The target is a nuclear transport factor 2 family protein from Amycolatopsis.

Target sequence: MAHEELIDLEQQGWQALMATPAAARKFYDSVFDDRVVVLLSDLPPIRARDEALDALCGAVWEEFRLHGLRCVQVSEGTGVVRYSIAATRSALPYSAQVSSVYARRAGGWKLTFHQRTRR

Starting minibinder: DIEKFKIKFSYNDEIVYLVIVIDEGTNIVYIYVFRDLKKKYGNKDLVKELFEIFKRNFKDIEIVEK

The two are predicted to dock like this:
């Protein structure tokens, strides 16, 4: 089912972020749509693909827990994955509400929008 | 079914809050815009920015300023 695949992709992203910056960059480079938009708390929208990769893949997360993970279909070939995260990055607590939009392309599901709104 | 989630980001050095409401029955996505500053009127560029961010991902969107 598309819902299970999208939830799995989102979880794979966080698993890659916990592994190494190189693994994270490889994963997001494979799933980013050419015109991905990233919104990170209190920052302007990031529209350049390489800037989005740099913003997401710069550090290794020490641990995380996802809560309320679910997917909703909003149109043919488009799904939204949403959840909250509690994590530790460089010994500092991190908590955010997250949503990601995936769209079906010829090469598979691509991440077209990703946002994290810190608490 | 109704899905609701919140987004916060910066636009022209101002914090913008959105509440995204997805109506699964109609496939309409409502974007409620909340501003932190007195510039709550006349910001046509913010509405255009929101359309550019979201219309590629959602077929039918409606932007509602608060």
């Amino acid at each position: 089912m598309a819902h299970e695949e999208l939830i799995d992709l989102e979880q794979q992203g966080w698993q890659a972020l916990m592994a190494t910056p190189a693994a994270a960059r490889k994963f997001y480079d494979s799933v980013f749509d050419d015109r991905v938009v990233v919104l990170l708390s209190d920052l302007p929208p990031i529209r350049a693909r390489d800037e989005a990769l740099d913003a997401l893949c710069g550090a290794v997360w020490e641990e995380f827990r996802l809560h309320g993970l679910r997917c909703v279909q909003v149109s043919e070939g488009t799904g939204v994955v949403r959840y909250s995260i509690a994590a530790t990055r460089s010994a500092l607590p991190y908590s955010a509400q997250v949503s990601s939009v995936y769209a079906r392309r010829a090469g598979g599901w691509k991440l077209t929008f990703h946002q994290r709104t810190r608490r | 079914d109704i899905e609701k989630f919140k987004i916060k980001f910066s636009y022209n050095d101002e914090i913008v809050y959105l509440v995204i409401v997805i109506d699964e029955g109609t496939n309409i996505v409502y974007i409620y815009v909340f501003r932190d500053l007195k510039k709550k009127y006349g910001n046509k560029d913010l509405v255009k920015e929101l359309f550019e961010i979201f219309k590629r991902n959602f077929k039918d969107i409606e932007i509602v300023e608060k």

All structures and binding changes here were predicted by a computational model, not measured.

The first candidate changed binder Glu3 to Val. On the first strand, the glutamate formed salt bridges with target Arg70 and Arg82 and touched Val72. The substitution was predicted to be neutral, so the starting design remained the baseline. Valine rested against Val72 and Arg82, perhaps making up in packing for the lost charge pairs.

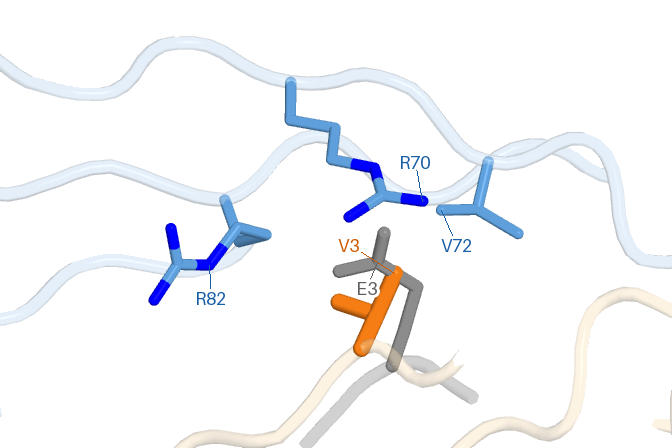
Glu3 to Val beside Arg70, Val72 and Arg82, with the old side chain gray, the new one orange and target residues blue. In every panel, a dashed line is a polar contact in that particular model; the description keeps to bonds found in a majority of the models.

Next came Asn57 to Val in the binder's helix, where asparagine touched target Val101 and hydrogen-bonded to Thr112. This candidate came out ahead in the prediction and became the baseline. Valine gave up the hydrogen bond but reached both Val101 and Phe113, suggesting that this hydrophobic patch suited a compact nonpolar side chain.

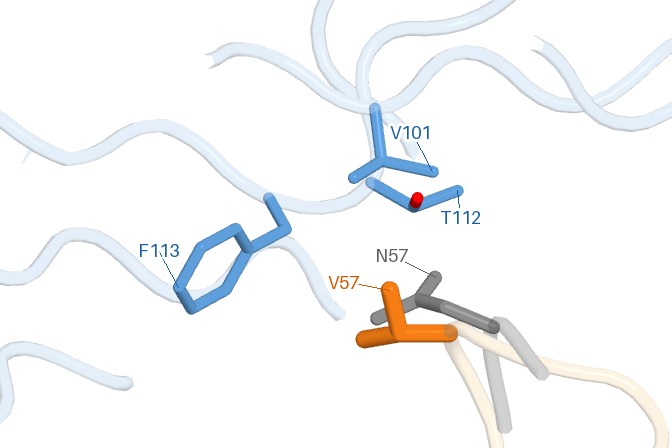
Asn57 to Val near target Val101, Thr112 and Phe113.

Lys8 to Met was then paired with Val57 to Tyr. The lysine made a salt bridge with target Asp42 and a backbone hydrogen bond to Thr117, while the valine met Val101 and Phe113. The pair was predicted to be strongly deleterious. No reliable binding arrangement emerged, so crowding by tyrosine and loss of the salt bridge remained only possible causes.

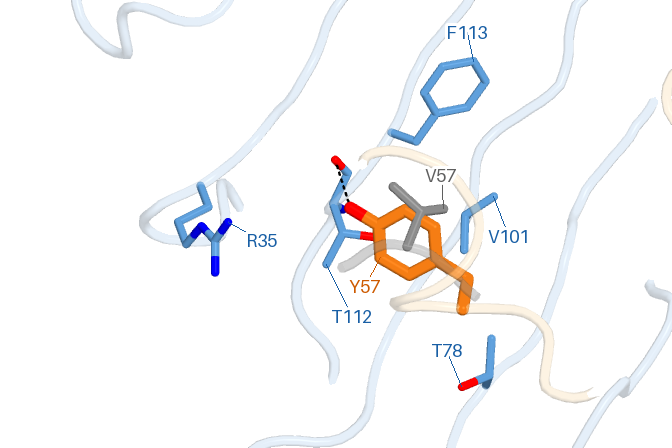
Val57 to Tyr among target Arg35, Thr78, Val101, Thr112 and Phe113.

Another candidate combined Glu24 to Tyr, at a loop position against target Val72, with Phe54 to Trp, at a helix position against target Phe113. It fell far behind in the prediction. Both new rings kept those partners, but three contacts elsewhere disappeared: binder Phe5 with target Val80, Phe58 with target Val74, and the Lys8 backbone bond to target Thr117. The added bulk may have shifted the binder.

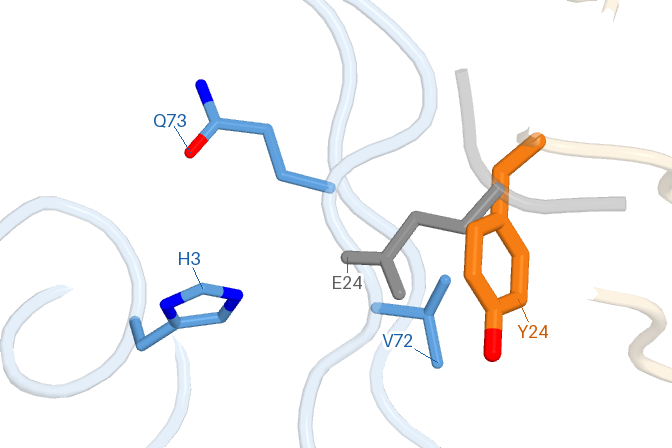
Glu24 to Tyr with target His3, Val72 and Gln73.

On the first strand, Ile7 to Tyr replaced a side chain nestled against target Leu39, Phe113 and Gln115. The model rated it strongly deleterious. Tyrosine retained Phe113 and Gln115 but traded Leu39 for Ser99. A long ring with a polar tip probably fitted this site less well than an aliphatic group.

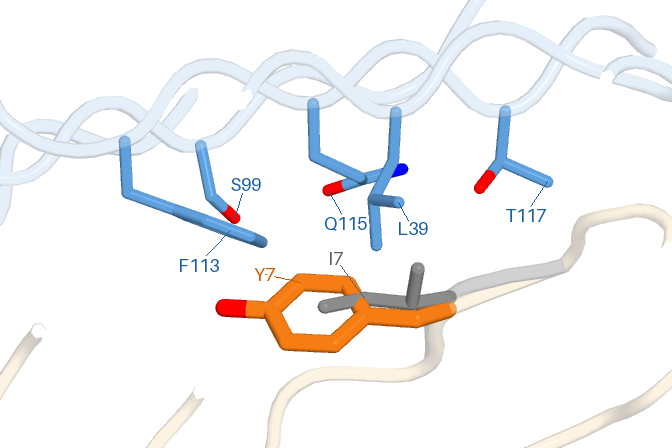
Ile7 to Tyr amid target Leu39, Ser99, Phe113 and Gln115.

Phe54 to Leu was tried with Lys59 to Tyr. The phenylalanine leaned on target Phe113, and the loop lysine only grazed Ser75. In the prediction, this candidate came out far behind. Leucine still met Phe113, and tyrosine brushed target Thr78 and Arg105. Binder Tyr11, Glu49 and Asp60 gained contacts, but Ser10 lost its packing and backbone hydrogen bond with target Leu43, a pairing that may have mattered more.

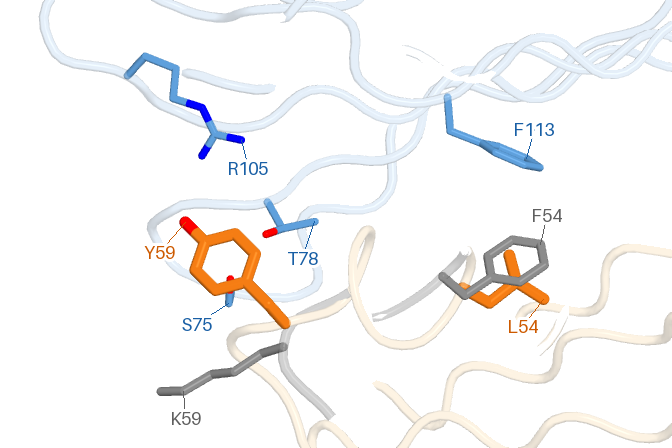
Lys59 to Tyr and Phe54 to Leu with target Ser75, Thr78, Arg105 and Phe113.

Three substitutions then arrived together: Glu3 to Arg, Ile7 to Val and Phe58 to Leu. Glu3 paired with target Arg70 and Arg82, Ile7 met target Leu39, Phe113 and Gln115, and Phe58 covered target Val74, Val80 and Val101. The combination was predicted to be severely deleterious, and the model could not place the binder with confidence. Repulsion between arginines or reduced hydrophobic coverage could have contributed, but the effects were not separable.

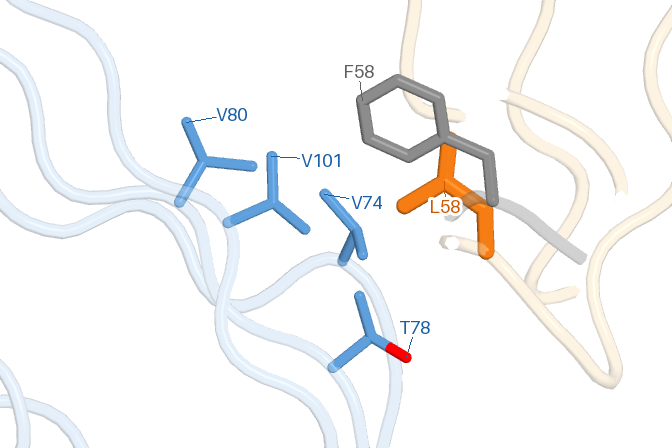
Phe58 to Leu facing target Val74, Thr78, Val80 and Val101.

Gly25 to Asn and Asn27 to Lys altered the rim of the interface, where glycine skimmed target Gln73 and Val74 and asparagine skimmed Ser75. The predicted effect was neutral, and neither was kept. Asn25 found no lasting partner, while Lys27 hydrogen-bonded to the Gln73 backbone. Such peripheral bonds compete with water and often add little.

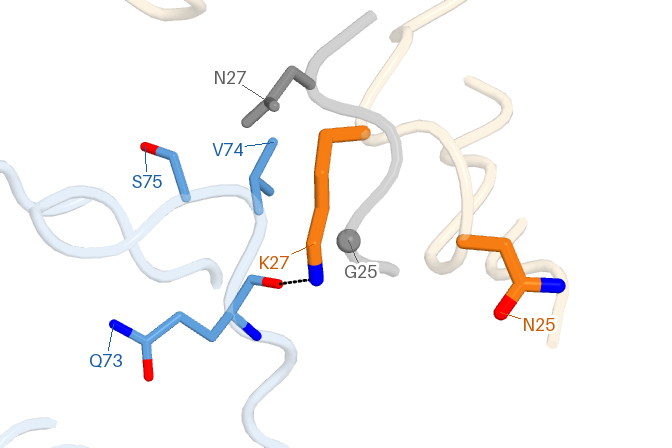
Asn27 to Lys and Gly25 to Asn alongside target Gln73, Val74 and Ser75.

The next candidate carried Gly25 to Lys, Phe54 to His and Val57 to Ile. The glycine lay lightly against target Gln73 and Val74, both helix residues touched Phe113, and the valine also met Val101. The prediction put it far behind the baseline. Without a dependable pose, contacts could not explain why, although a more polar ring at position 54 might have weakened the hydrophobic face.

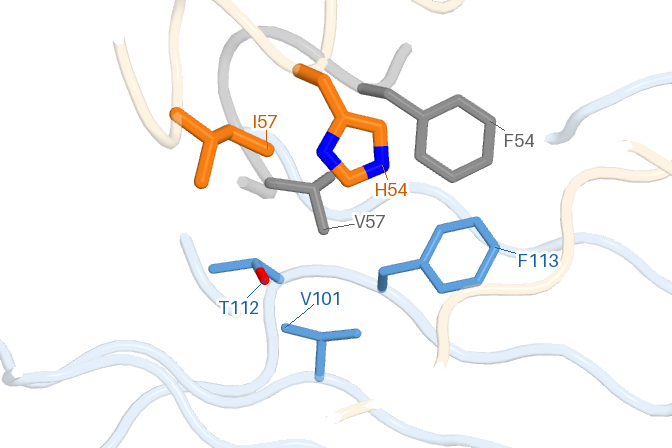
Val57 to Ile and Phe54 to His, laid onto the earlier design's pose, near target Val101, Thr112 and Phe113.

Ser10 to Ile was combined with Asp60 to Glu. Serine lay against target Asp42 and Leu43 and shared a backbone hydrogen bond with the latter, whereas the aspartate had no stable target contact. This pair was predicted to be beneficial and joined Val57 in the baseline. Ile10 kept the same contacts, and Glu60 stayed unengaged. Isoleucine favors strands and may have steadied the backbone pairing, but neither substitution was tested alone.

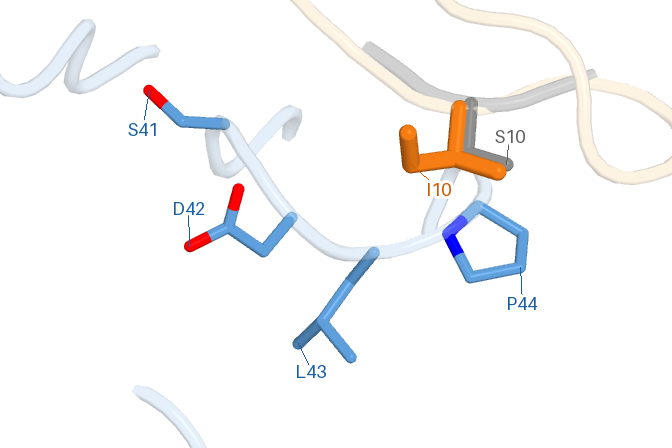
Ser10 to Ile along target Ser41, Asp42, Leu43 and Pro44.

Ile61 to Phe changed a residue on the fourth strand that had no persistent target partner. It came out level in the prediction and was set aside. Phenylalanine did not engage the target either, which probably explained the indifference.

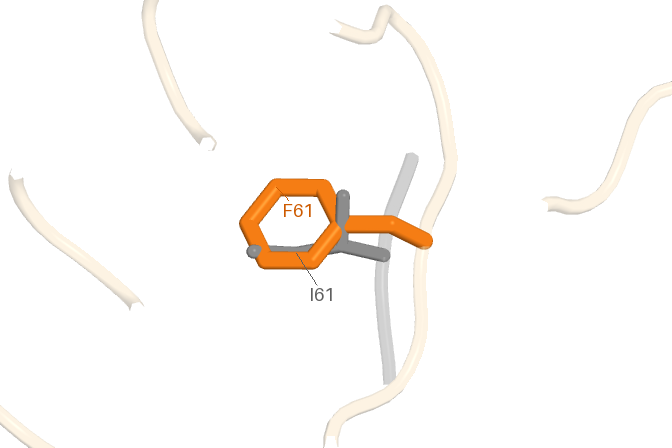
Ile61 to Phe, with no target residue close enough to draw.

In the helix, Arg56 to Asn removed a positive charge resting against the similarly charged target Arg35. The model judged this neutral, leaving the baseline unchanged. Asparagine still touched Arg35 and hydrogen-bonded to target Asp33 and Arg105. The cost of stripping water from these polar groups may have offset the gain.

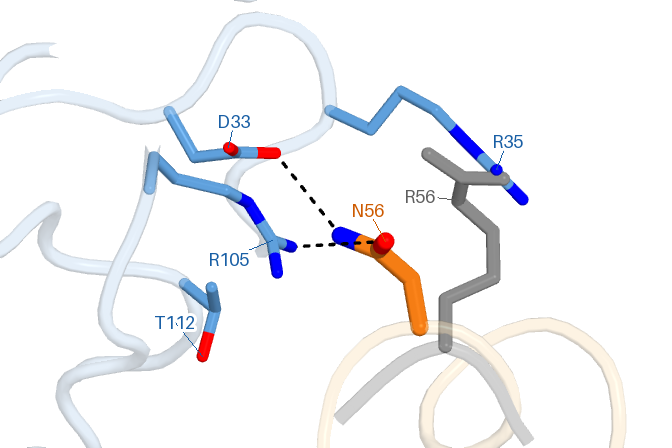
Arg56 to Asn near target Asp33, Arg35 and Arg105.

Ile7 to Val, Glu24 to Met and Ile53 to Met were tried as a set. Ile7 contacted target Leu39, Phe113 and Gln115, Glu24 now scarcely reached target Val72, and Ile53 sat against target Val37, Pro45 and Phe113. The candidate came out ahead in the prediction, and all three entered the baseline. Met24 settled onto Val72, Val7 kept Leu39 and Gln115, and Met53 kept Val37 and Pro45 while adding target Arg47. Positions 7 and 53 both let go of Phe113, and binder Phe5 lost target Val80. Flexible methionines may have fitted the surface better, though no single substitution could take the credit. Val7 was evidently tolerable here, despite its part in an earlier unfavorable trio.

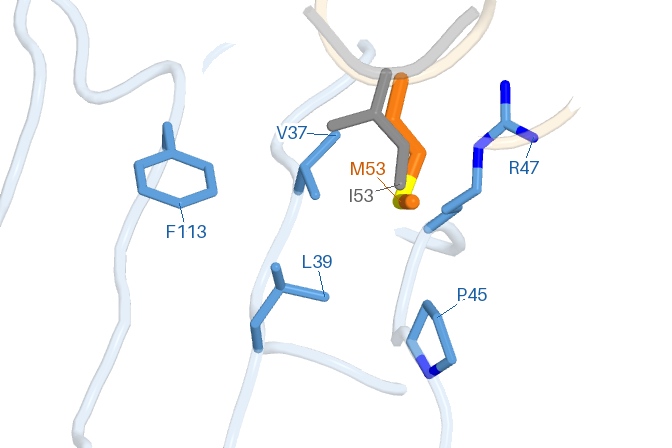
Ile53 to Met among target Val37, Leu39, Pro45, Arg47 and Phe113.

Glu52 to Asn was paired with Phe58 to Leu. The glutamate made only glancing contact with target Arg47, while the ring lay on Val74 and Val101. A strongly deleterious effect was predicted, with no trustworthy placement of the binder. Both candidates containing Leu58 had now fared this way, which cast suspicion on losing the ring without isolating it as the cause.

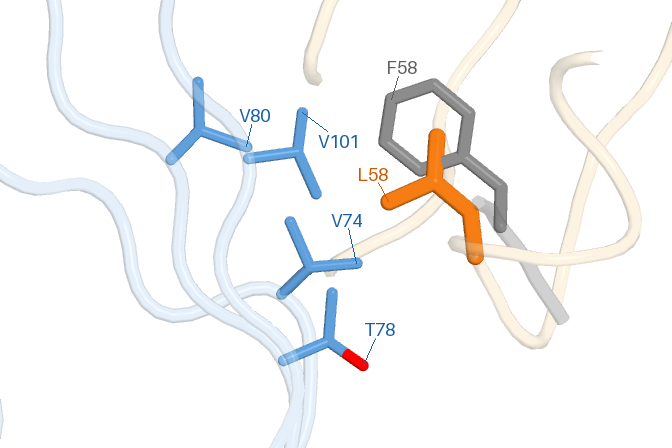
Phe58 to Leu beside target Val74, Thr78, Val80 and Val101.

Glu52 to Asp, on its own, shortened the side chain at the fringe of target Arg47. It was predicted to be neutral and was not adopted. Aspartate preserved the charge and the faint contact, so the interface probably changed little.

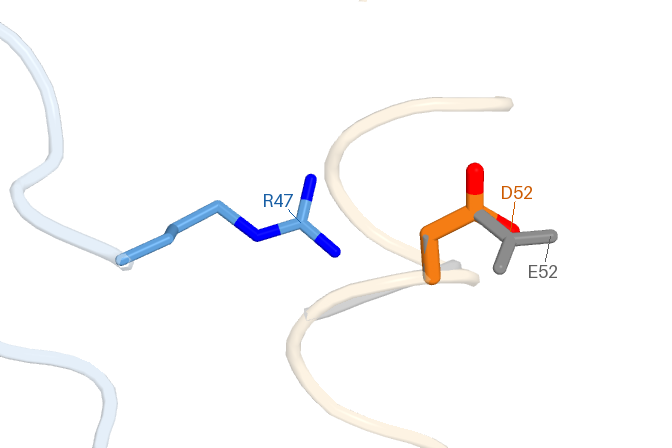
Glu52 to Asp next to target Arg47.

Arg56 to Asn was then revisited on the updated baseline, where the arginine touched target Arg35 and also lay near the positive Arg105. The prediction again showed no clear change, and arginine stayed. Asparagine kept the Arg35 contact and bonded to target Asp33 and Arg105 as before, suggesting that tidier polar chemistry counted for little here.

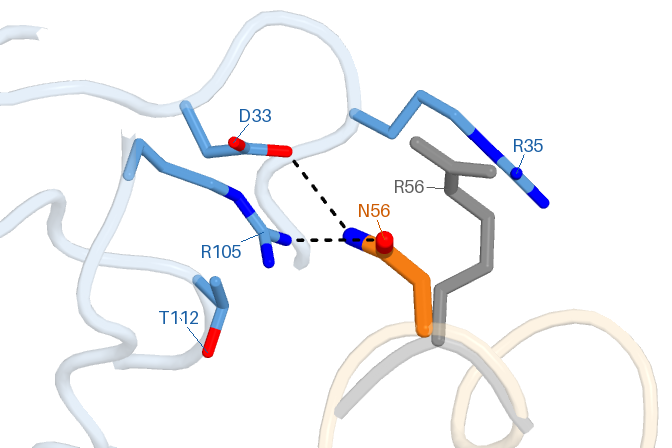
Arg56 to Asn with target Asp33, Arg35, Arg105 and Thr112.

The best design overall carried Ile7 to Val, Ser10 to Ile, Glu24 to Met, Ile53 to Met, Asn57 to Val and Asp60 to Glu. It came out far ahead of the start in the prediction, with a confidently modelled interface.

Final sequence: DIEKFKVKFIYNDEIVYLVIVIDMGTNIVYIYVFRDLKKKYGNKDLVKELFEMFKRVFKEIEIVEK

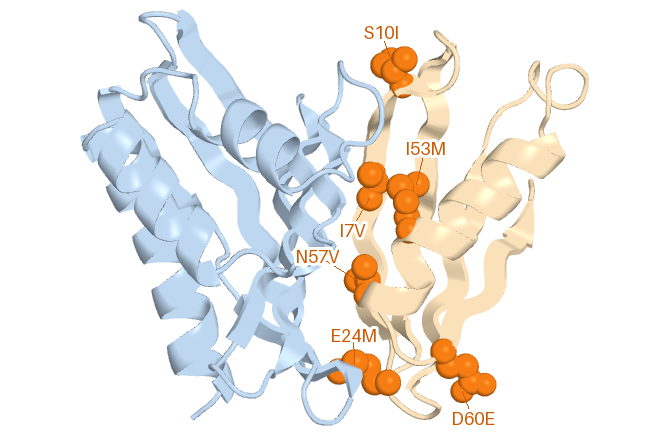
The final complex, with the target pale blue, the binder pale orange and the substituted side chains as orange spheres.

Against this target, the predictions favored a hydrophobic face beside a strand anchored through its backbone, with binder positions 4, 8 and 10 hydrogen-bonded to target Arg82, Thr117 and Leu43, respectively. The clearest preference was for a compact nonpolar valine at 57, against target Val101 and Phe113. Branched aliphatic residues at 7 and 10 and methionines at 24 and 53 were favored within combinations. Binder Phe5, Phe9, Ile22, Phe54 and Phe58 completed the face, while Glu3 and Glu49 paired with target arginines, though Glu3 could give way to valine.

The predictions argued against tyrosine at 7 and, less certainly because other substitutions came along, against replacing Phe54 or Phe58 or enlarging Val57. Extra hydrogen bonds at the rim brought no predicted gain.